Changing a nanobody against a PadR family transcriptional regulator

The target is a PadR family transcriptional regulator from the Terrabacteria group, or possibly one domain of it.

Target sequence: MVLGTARKPVPELSRGVVEHCVLSLVRDEPSYAFEIVRVLGSRGLVTSEGTIYPLLARLRRDGLVSTIWRESDAGPPRRYYRITTAGRQILDTFVADWASFRDAVDALLPAATLNEVQ

Starting nanobody (VHH) sequence: QLQLVESGGGLVQPGGSLRLSCEASGFTSSSYKRYWYRQAPGKQRELVAFIYRNGITLYADSVKGRFTISRDNAKNTVYLQMNSLRPEDTAIYYCVTDELLPSTYREYWGKGTPVTVSS

Predicted complex (target, then binder):
């Protein structure tokens, strides 16, 4: 029961992981912010839209993504996000380090036994 | 030229299943995200599901757990497996993609494949 209770992650750690998930979503093809929010929300990585829009603005200011503004025939105008060369480098470094980080943490944490039966 | 061809629609009883296909031709490799939209008579088009080139998916709440989108990149084809079909799933189903042009995106829509769920 204690082990099954979700804890809020440290804000900076959570933000860094989500930031790289965003870069990953726009690595091979551009995407709308709404799509990014929906995908991350569906996986429980964010709890609100208010987290993602400031993050995208930061990624753009830092040169990790770029945008194309597009008028839509059928709805509101849309801003597409695309990864930049700098963004790819940041993402590749994170992906290379992630497996080691994950394995190190998993080696020190108890196995997830709350769902075990008998 | 870019072309999307849907197939697999038809008449099916409630609780039944259908598998829709969407084959793309004339496609450049830079525009891979594929959507399924549907439109029931007298209603607005609504998103059913989409899939990124890398396989990451999203579903509308109304179909989550019943529908599965998948892709075969070697065939430039995307599938929608529809299980536990209900009368409210009756609609024309459209395959949609976008293509990156030098300064914008352009949406491309197939002609649609009708699905009727009725006893």
């Amino acid at each position: 029961m204690v082990l099954g209770t979700a804890r809020k992650p440290v804000p900076e750690l959570s933000r860094g992981v989500v930031e790289h998930c965003v870069l990953s979503l726009v690595r091979d093809e551009p995407s709308y912010a709404f799509e990014i929010v929906r995908v991350l929300g569906s996986r429980g990585l964010v709890t609100s839209e208010g987290t993602i829009y400031p993050l995208l603005a930061r990624l753009r200011r830092d040169g990790l993504v770029s945008t194309i503004w597009r008028e839509s025939d059928a709805g509101p105008p849309r801003r597409y996000y695309r990864i930049t060369t700098a963004g790819r480098q940041i993402l590749d470094t994170f992906v290379a380090d992630w497996a080691s980080f994950r394995d190190a943490v998993d080696a020190l944490l108890p196995a997830a036994t709350l769902n075990e039966v008998q | 030229q870019l072309q999307l061809v849907e197939s697999g629609g038809g008449l099916v009883q409630p609780g039944g299943s259908l598998r829709l296909s969407c084959e793309a031709s004339g496609f450049t490799s830079s525009s891979y995200k594929r959507y399924w939209y549907r439109q029931a008579p007298g209603k607005q088009r609504e998103l059913v599901a989409f899939i990124y080139r890398n396989g990451i998916t999203l579903y509308a709440d109304s179909v989550k757990g019943r529908f599965t989108i998948s892709r075969d990149n070697a065939k430039n084809t995307v599938y929608l497996q529809m299980n536990s079909l209900r009368p409210e799933d009756t609609a024309i189903y459209y395959c949609v993609t976008d293509e990156l042009l030098p300064s914008t995106y352009r949406e491309y829509w197939g002609k649609g494949t009708p699905v009727t769920v009725s006893s």

The target site includes a helical surface around L25 and F34 to R43, the loop from D28 to S31, and the strands and loop from I68 to Y80. Numbering is sequential along each chain and follows no antibody scheme. All structures and effects of sequence changes are inferred from computer predictions, not measured. Each round changes the best binder so far, called the reference, and its changes are kept only where stated.

Round 1 tries Y35R + I56K + Y105D on the starting design. Binder Y35 hydrogen-bonds to target E35, I56 rests on target L25, and Y105 lies against target P30, R70 and Y80. Does this set weaken or strengthen predicted binding?

Result: It weakens it greatly, and the binder can no longer be placed with confidence. Putting charges at three packing positions may be too disruptive, but no single change can be blamed.

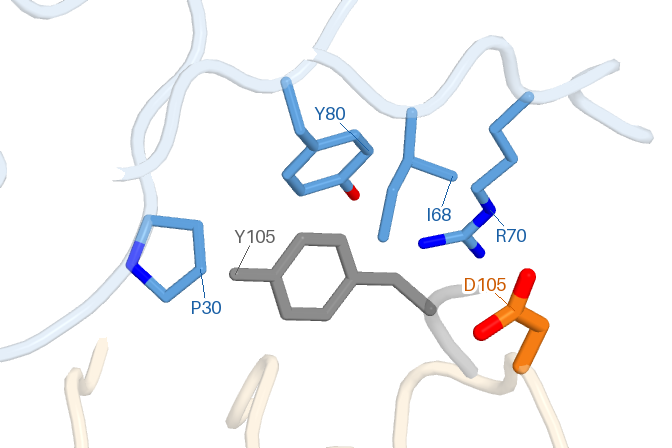
Y105D laid onto the earlier pose near target P30, I68, R70 and Y80, with the old side chain gray, the new one orange and target residues blue. Dashes in these pictures mark polar contacts in a single prediction; the description keeps to bonds found in a majority of the models.

Round 2 concerns binder S103 in CDR3, which has no stable target contact. Imagine a version differing only by S103D. How would its predicted affinity compare?

Result: Lower than the reference. D103 finds no partner either, though binder D98 gains a hydrogen bond to target Y80 and binder L100 meets target I68. These contacts do not explain the loss.

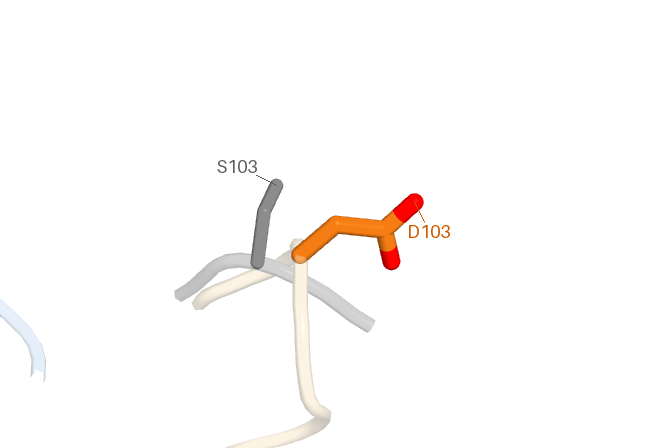
S103D, with no target residue close enough to draw.

Round 3 tries F50V in CDR2, where the phenylalanine lies against target E35 and V39. How would this change modelled engagement?

Result: It weakens engagement sharply, leaving no reliable placement. Valine is probably too short to cover the helix as the ring does.

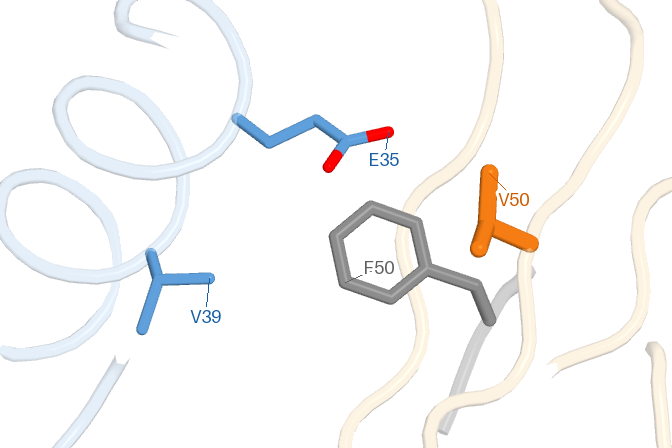
F50V with target E35 and V39.

Round 4 combines L58I + Y59K + L100V. Binder L58 contacts target R38 and V39, Y59 grazes target R38, and L100 brushes target I68 and R82. Is binding predicted to weaken or strengthen?

Result: It strengthens, and this becomes the reference. I58 and K59 keep the old contacts, while V100 has no steady partner. Binder D98 gains packing and a hydrogen bond with target Y80, I56 moves from target L25 to V39, and T57 loses its backbone bond to target R43. This round alone cannot divide the credit.

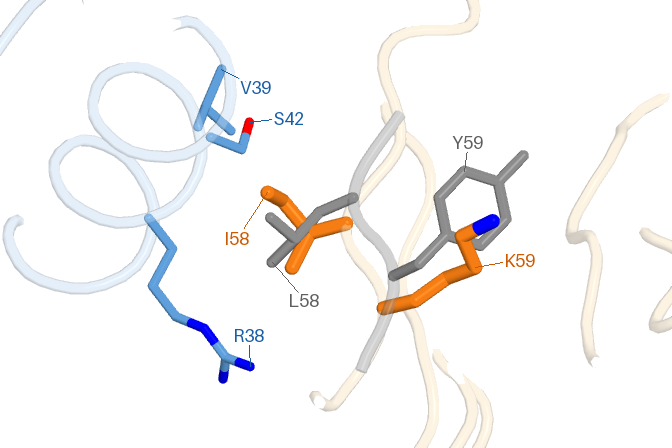
L58I and Y59K with target R38, V39 and S42.

Round 5 tries V100L, restoring leucine where the valine makes no lasting target contact. How would the expected affinity compare?

Result: Lower than the reference. L100 only skims target I68 and R82, and binder D98 adds packing against target R70. Valine therefore seems to help in this background, though the contacts do not show why.

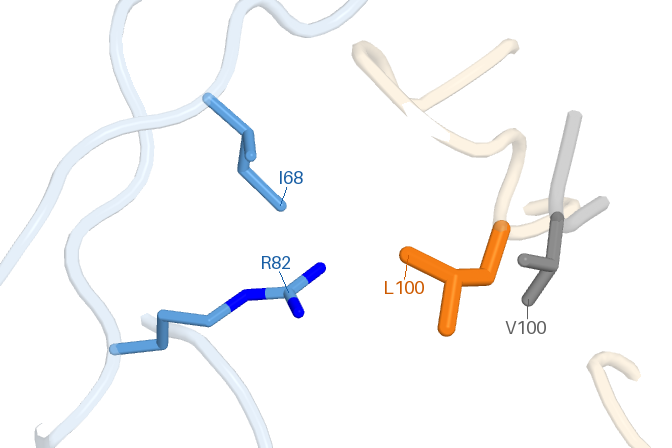
V100L with target I68 and R82.

Round 6 makes Y52H + I58T + K59Q. Binder Y52 contacts target L25, E29, S31 and V39 and hydrogen-bonds to S31. Binder I58 covers target R38 and V39, and K59 grazes R38. How would predicted engagement change?

Result: It weakens greatly, with no dependable pose. Smaller, more polar side chains at 52 and 58 may strip away CDR2 packing, but the three effects are not separated.

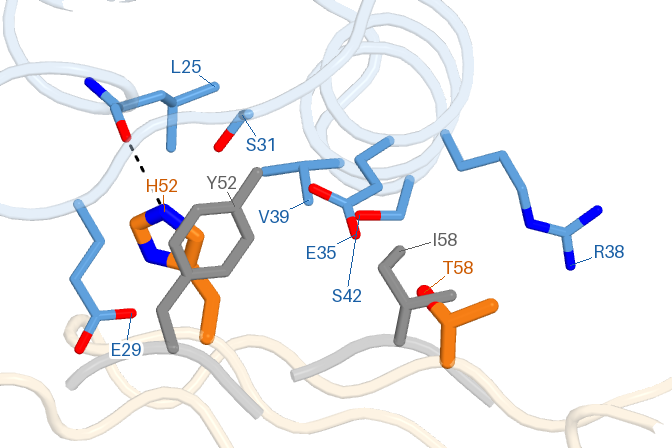
Y52H and I58T with target L25, E29, S31, R38 and V39.

Round 7 tries D98E in CDR3. The aspartate forms a salt bridge with target R70 and both touches and hydrogen-bonds to target Y80. Does the change weaken or strengthen computed binding?

Result: It weakens it. E98 keeps the Y80 bond and pairs with target R78, but lies near negatively charged target E35. Despite new packing elsewhere, binder T104 and Y105 lose contacts, suggesting that the longer side chain unsettles the loop.

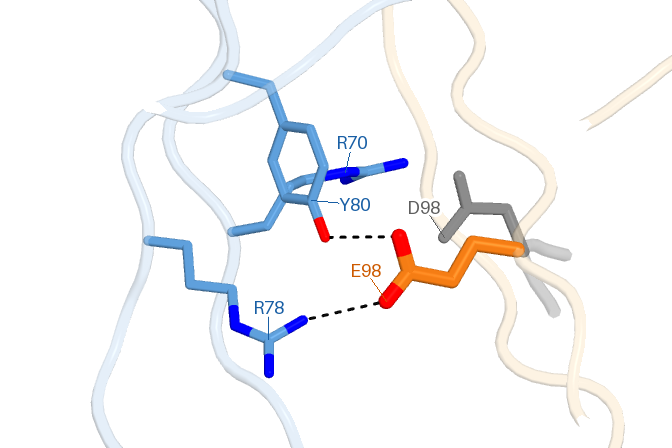
D98E with target R70, R78 and Y80.

Round 8 makes Y52F. The tyrosine sits against target L25, E29, S31 and V39, with a hydrogen bond to S31. How would predicted affinity compare without its hydroxyl?

Result: Far lower than the reference, and the binder's position becomes uncertain. Since the ring remains, the bond to S31 is probably an important anchor.

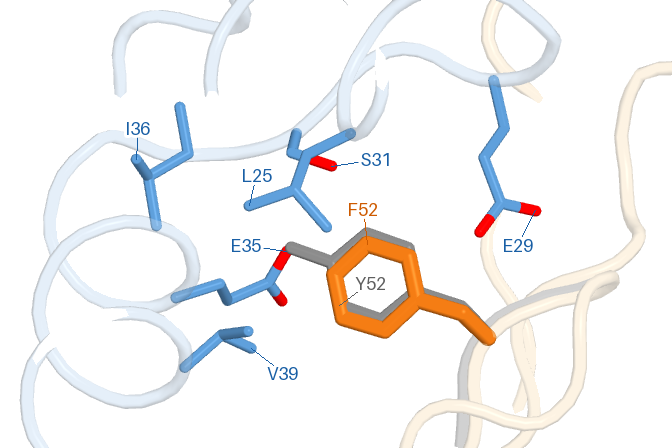
Y52F with target L25, E29, S31 and V39.

Round 9 tries I58F, replacing an isoleucine that rests on target R38 and V39. How would this change modelled engagement?

Result: It strengthens engagement, and F58 joins the reference. The ring contacts target R38 and S42, binder I56 returns from target V39 to L25, and binder T57 regains its backbone bond to target R43. A broad ring may seat CDR2 better along the helix.

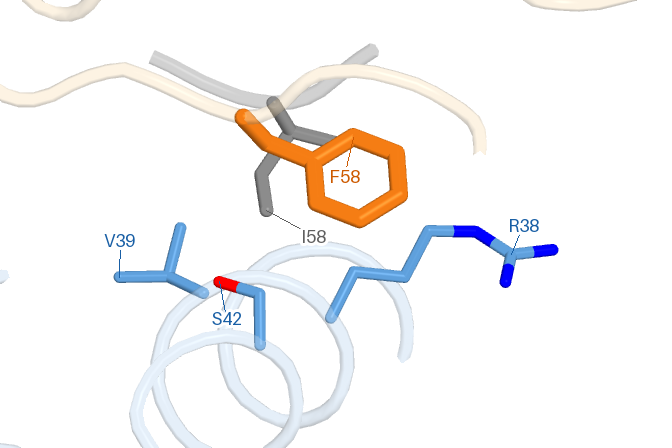
I58F with target R38, V39 and S42.

Round 10 makes R106G, removing a CDR3 side chain that leans on target E71. Does predicted binding weaken or strengthen?

Result: Neither; it is about steady. G106 has no stable contact, and binder T104 and Y105 lose hydrogen bonds to the target backbone around W69 and E71. Those contacts appear dispensable here.

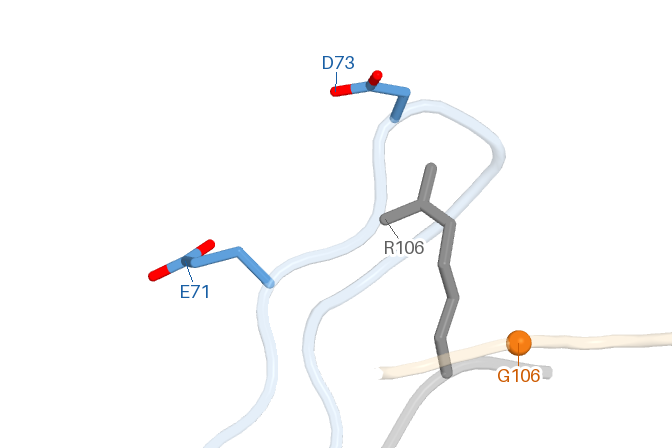
R106G with target E71 and D73.

Round 11 concerns binder Y35 in CDR1, which hydrogen-bonds to target E35 and lies against it and R70. Imagine a version differing only by Y35Q. How would its expected affinity compare?

Result: Comparable, roughly unchanged. Q35 hardly reaches target E35, while binder F50 adds contact with target R38. The tyrosine seems to contribute little that is essential.

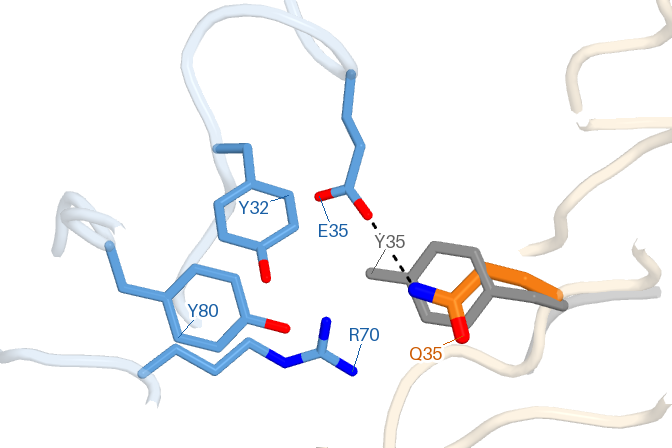
Y35Q with target Y32, E35, R70 and Y80.

Round 12 combines F50Y + F58L + Y105W. Binder F50 contacts target E35 and V39, and F58 contacts target R38 and S42. Binder Y105 touches target P30, I68, R70 and Y80 and makes backbone bonds with W69 and E71. How would predicted engagement change?

Result: It weakens greatly, although Y50 hydrogen-bonds to the target E35 backbone and W105 to target Y32 and Y80. L58 contacts target R38 and V39. W105 lacks the old backbone bonds and the P30 and I68 contacts, and binder D98 loses its salt bridge to target R70. The new bonds may not repay a poorer fit, but the responsible change is unclear.

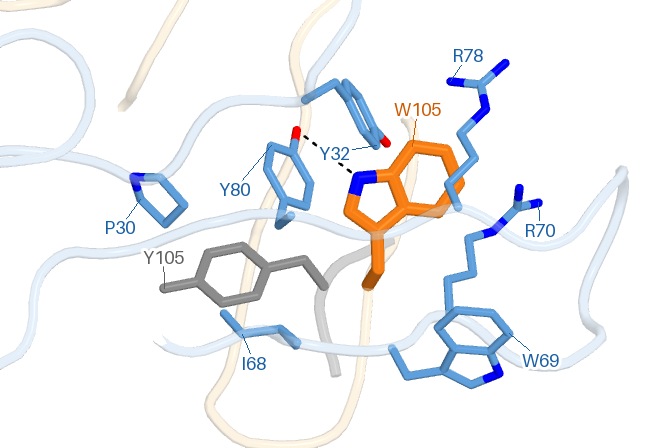
Y105W with target P30, Y32, I68, W69, R70 and Y80.

Round 13 applies V100L to the reference that carries F58. The valine has no steady target partner. Does the change weaken or strengthen modelled binding?

Result: It strengthens it, and L100 is kept. The pose shifts, and leucine settles against target P30, I68 and Y80. Binder F50 gains target R38 and framework K64 bonds to the target S42 backbone, while binder D98 loses its bridge to target R70. This change lowers predicted affinity in round 5, where the only difference is I58, so F58 may permit a pose in which leucine reaches this nonpolar patch.

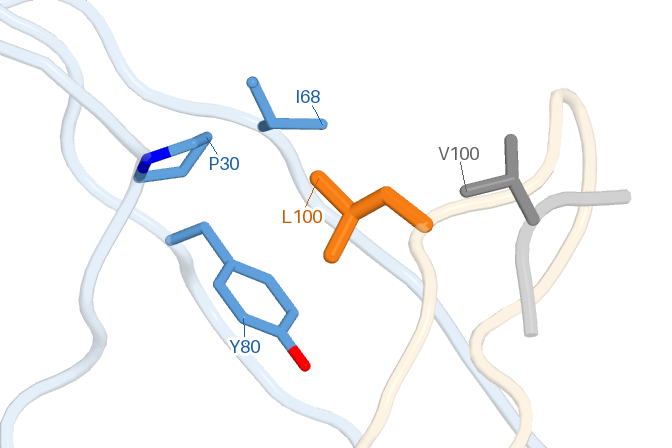
V100L with target P30, I68 and Y80, the earlier binder laid onto the variant's pose.

Round 14 tries F58Y, adding a hydroxyl to the ring that lies on target R38 and S42. How would computed affinity compare?

Result: About the same as the reference. Y58 retains both contacts and also touches target V39. Either ring seems to supply the useful packing.

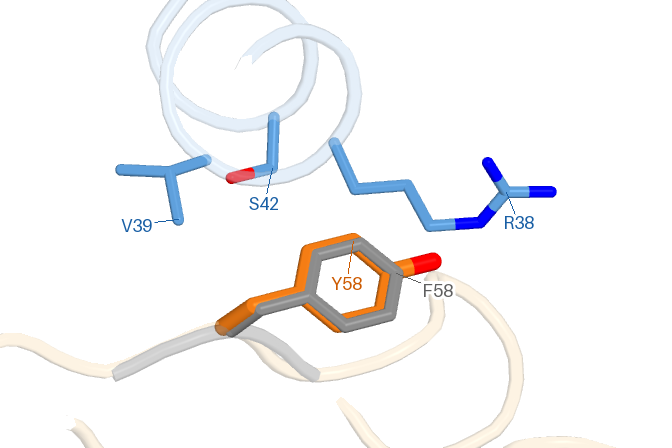
F58Y with target R38, V39 and S42.

Round 15 makes I56V, shortening a CDR2 side chain that touches target L25. How would this change predicted engagement?

Result: It leaves engagement essentially unchanged. V56 reaches target L25 and V39, so a smaller nonpolar residue apparently suffices.

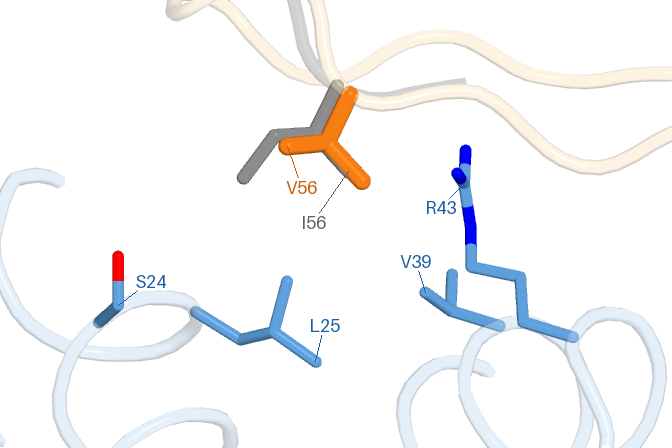
I56V with target S24, L25, V39 and R43.

Round 16 tries D98N. The aspartate now forms a salt bridge with target R78, hydrogen-bonds to Y80 and sits near the like charge of E35. Is binding expected to weaken or strengthen?

Result: Neither; it holds roughly steady. The pose shifts and N98 rests against target R70. Relief from repulsion may offset the lost bonds, though other contacts move too.

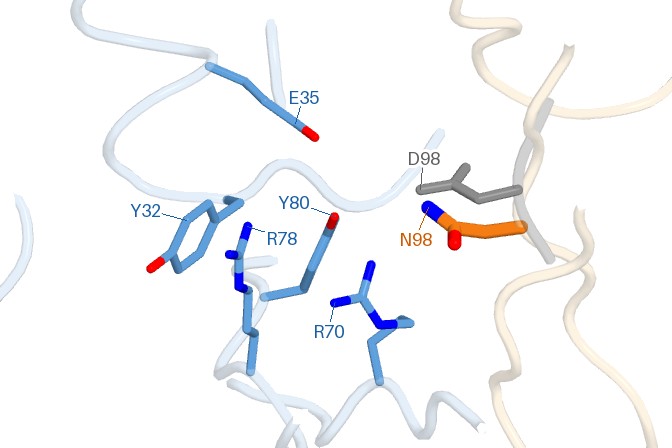
D98N with target Y32, E35, R70, R78 and Y80.

Round 17 concerns binder E107 in CDR3, which forms a salt bridge with target R78. How would predicted affinity compare with E107L alone?

Result: Comparable to the reference. L107 touches target A74, and binder Y105 gains packing and a hydrogen bond at target G75. These may compensate, or the salt bridge may be worth little.

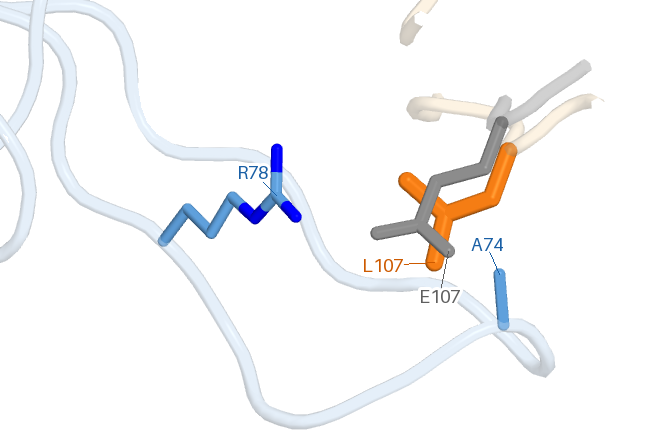
E107L with target A74 and R78.

Round 18 makes Y35K, replacing the binder tyrosine that hydrogen-bonds to target E35. How would modelled engagement change?

Result: It stays about the same. K35 lies against target E35 and forms a salt bridge with it. The cost of drawing charged groups out of water may cancel their attraction.

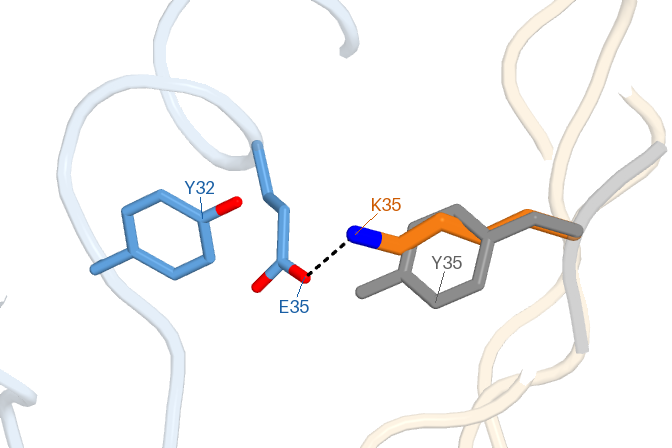
Y35K with target Y32 and E35.

Round 19 combines Y35N + F50L + S103T. Binder Y35 hydrogen-bonds to target E35, F50 spans target E35, R38 and V39, and S103 brushes target R70 and E71. Does this set weaken or strengthen predicted binding?

Result: It weakens it greatly. N35 keeps the hydrogen bond, but L50 reaches only target E35, T103 has no steady contact, and binder K33 loses its salt bridge to target E29. Losing the ring at 50 is a plausible cause, given F50V, though it is not isolated here.

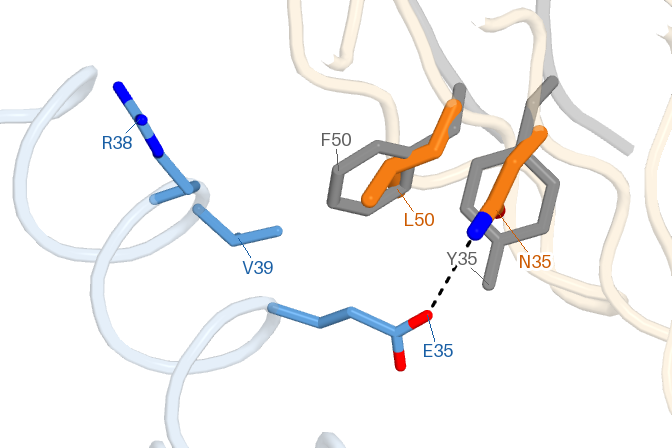
F50L and Y35N with target E35, R38 and V39.

The best design overall comes from round 13 and is predicted to bind far better than the start. Its net changes are L58F + Y59K, since position 100 returns to leucine.

Final sequence: QLQLVESGGGLVQPGGSLRLSCEASGFTSSSYKRYWYRQAPGKQRELVAFIYRNGITFKADSVKGRFTISRDNAKNTVYLQMNSLRPEDTAIYYCVTDELLPSTYREYWGKGTPVTVSS

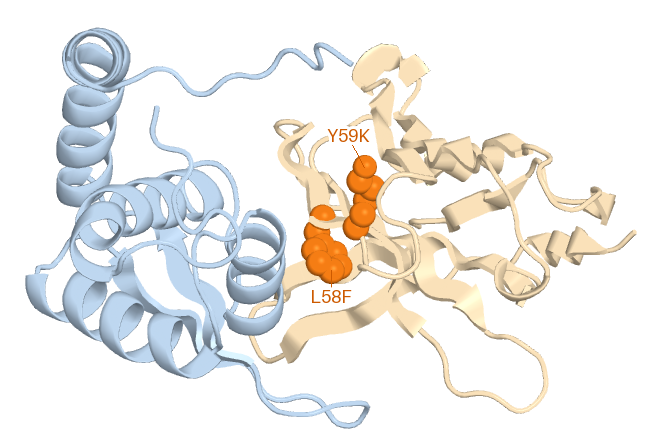
The final complex, with the target pale blue, the binder pale orange and side chains that differ from the start as orange spheres.

The predictions favor a binder with an aromatic CDR2: phenylalanine at 50 over target E35, R38 and V39, tyrosine at 52 bonding to target S31, and phenylalanine or tyrosine at 58 against target R38 and S42. With F58 present, they favor leucine at 100 for the patch formed by target P30, I68 and Y80. Binder K33 pairs with target E29 and E35, and binder Y105 lies along the target's R70 to R78 stretch, but neither is tested alone, nor is K59.

Other binder positions are more forgiving. Taken singly, glutamine or lysine at 35, valine at 56, asparagine at 98, glycine at 106 and leucine at 107 leave predicted binding about level. The changes to avoid, in the backgrounds tried, are shrinking F50, removing the Y52 hydroxyl, lengthening D98 to glutamate and placing aspartate at 103. Overall, the predictions favor well-fitted aromatic and nonpolar packing, with the bond to target S31 preserved, over simply adding charges or hydrogen bonds.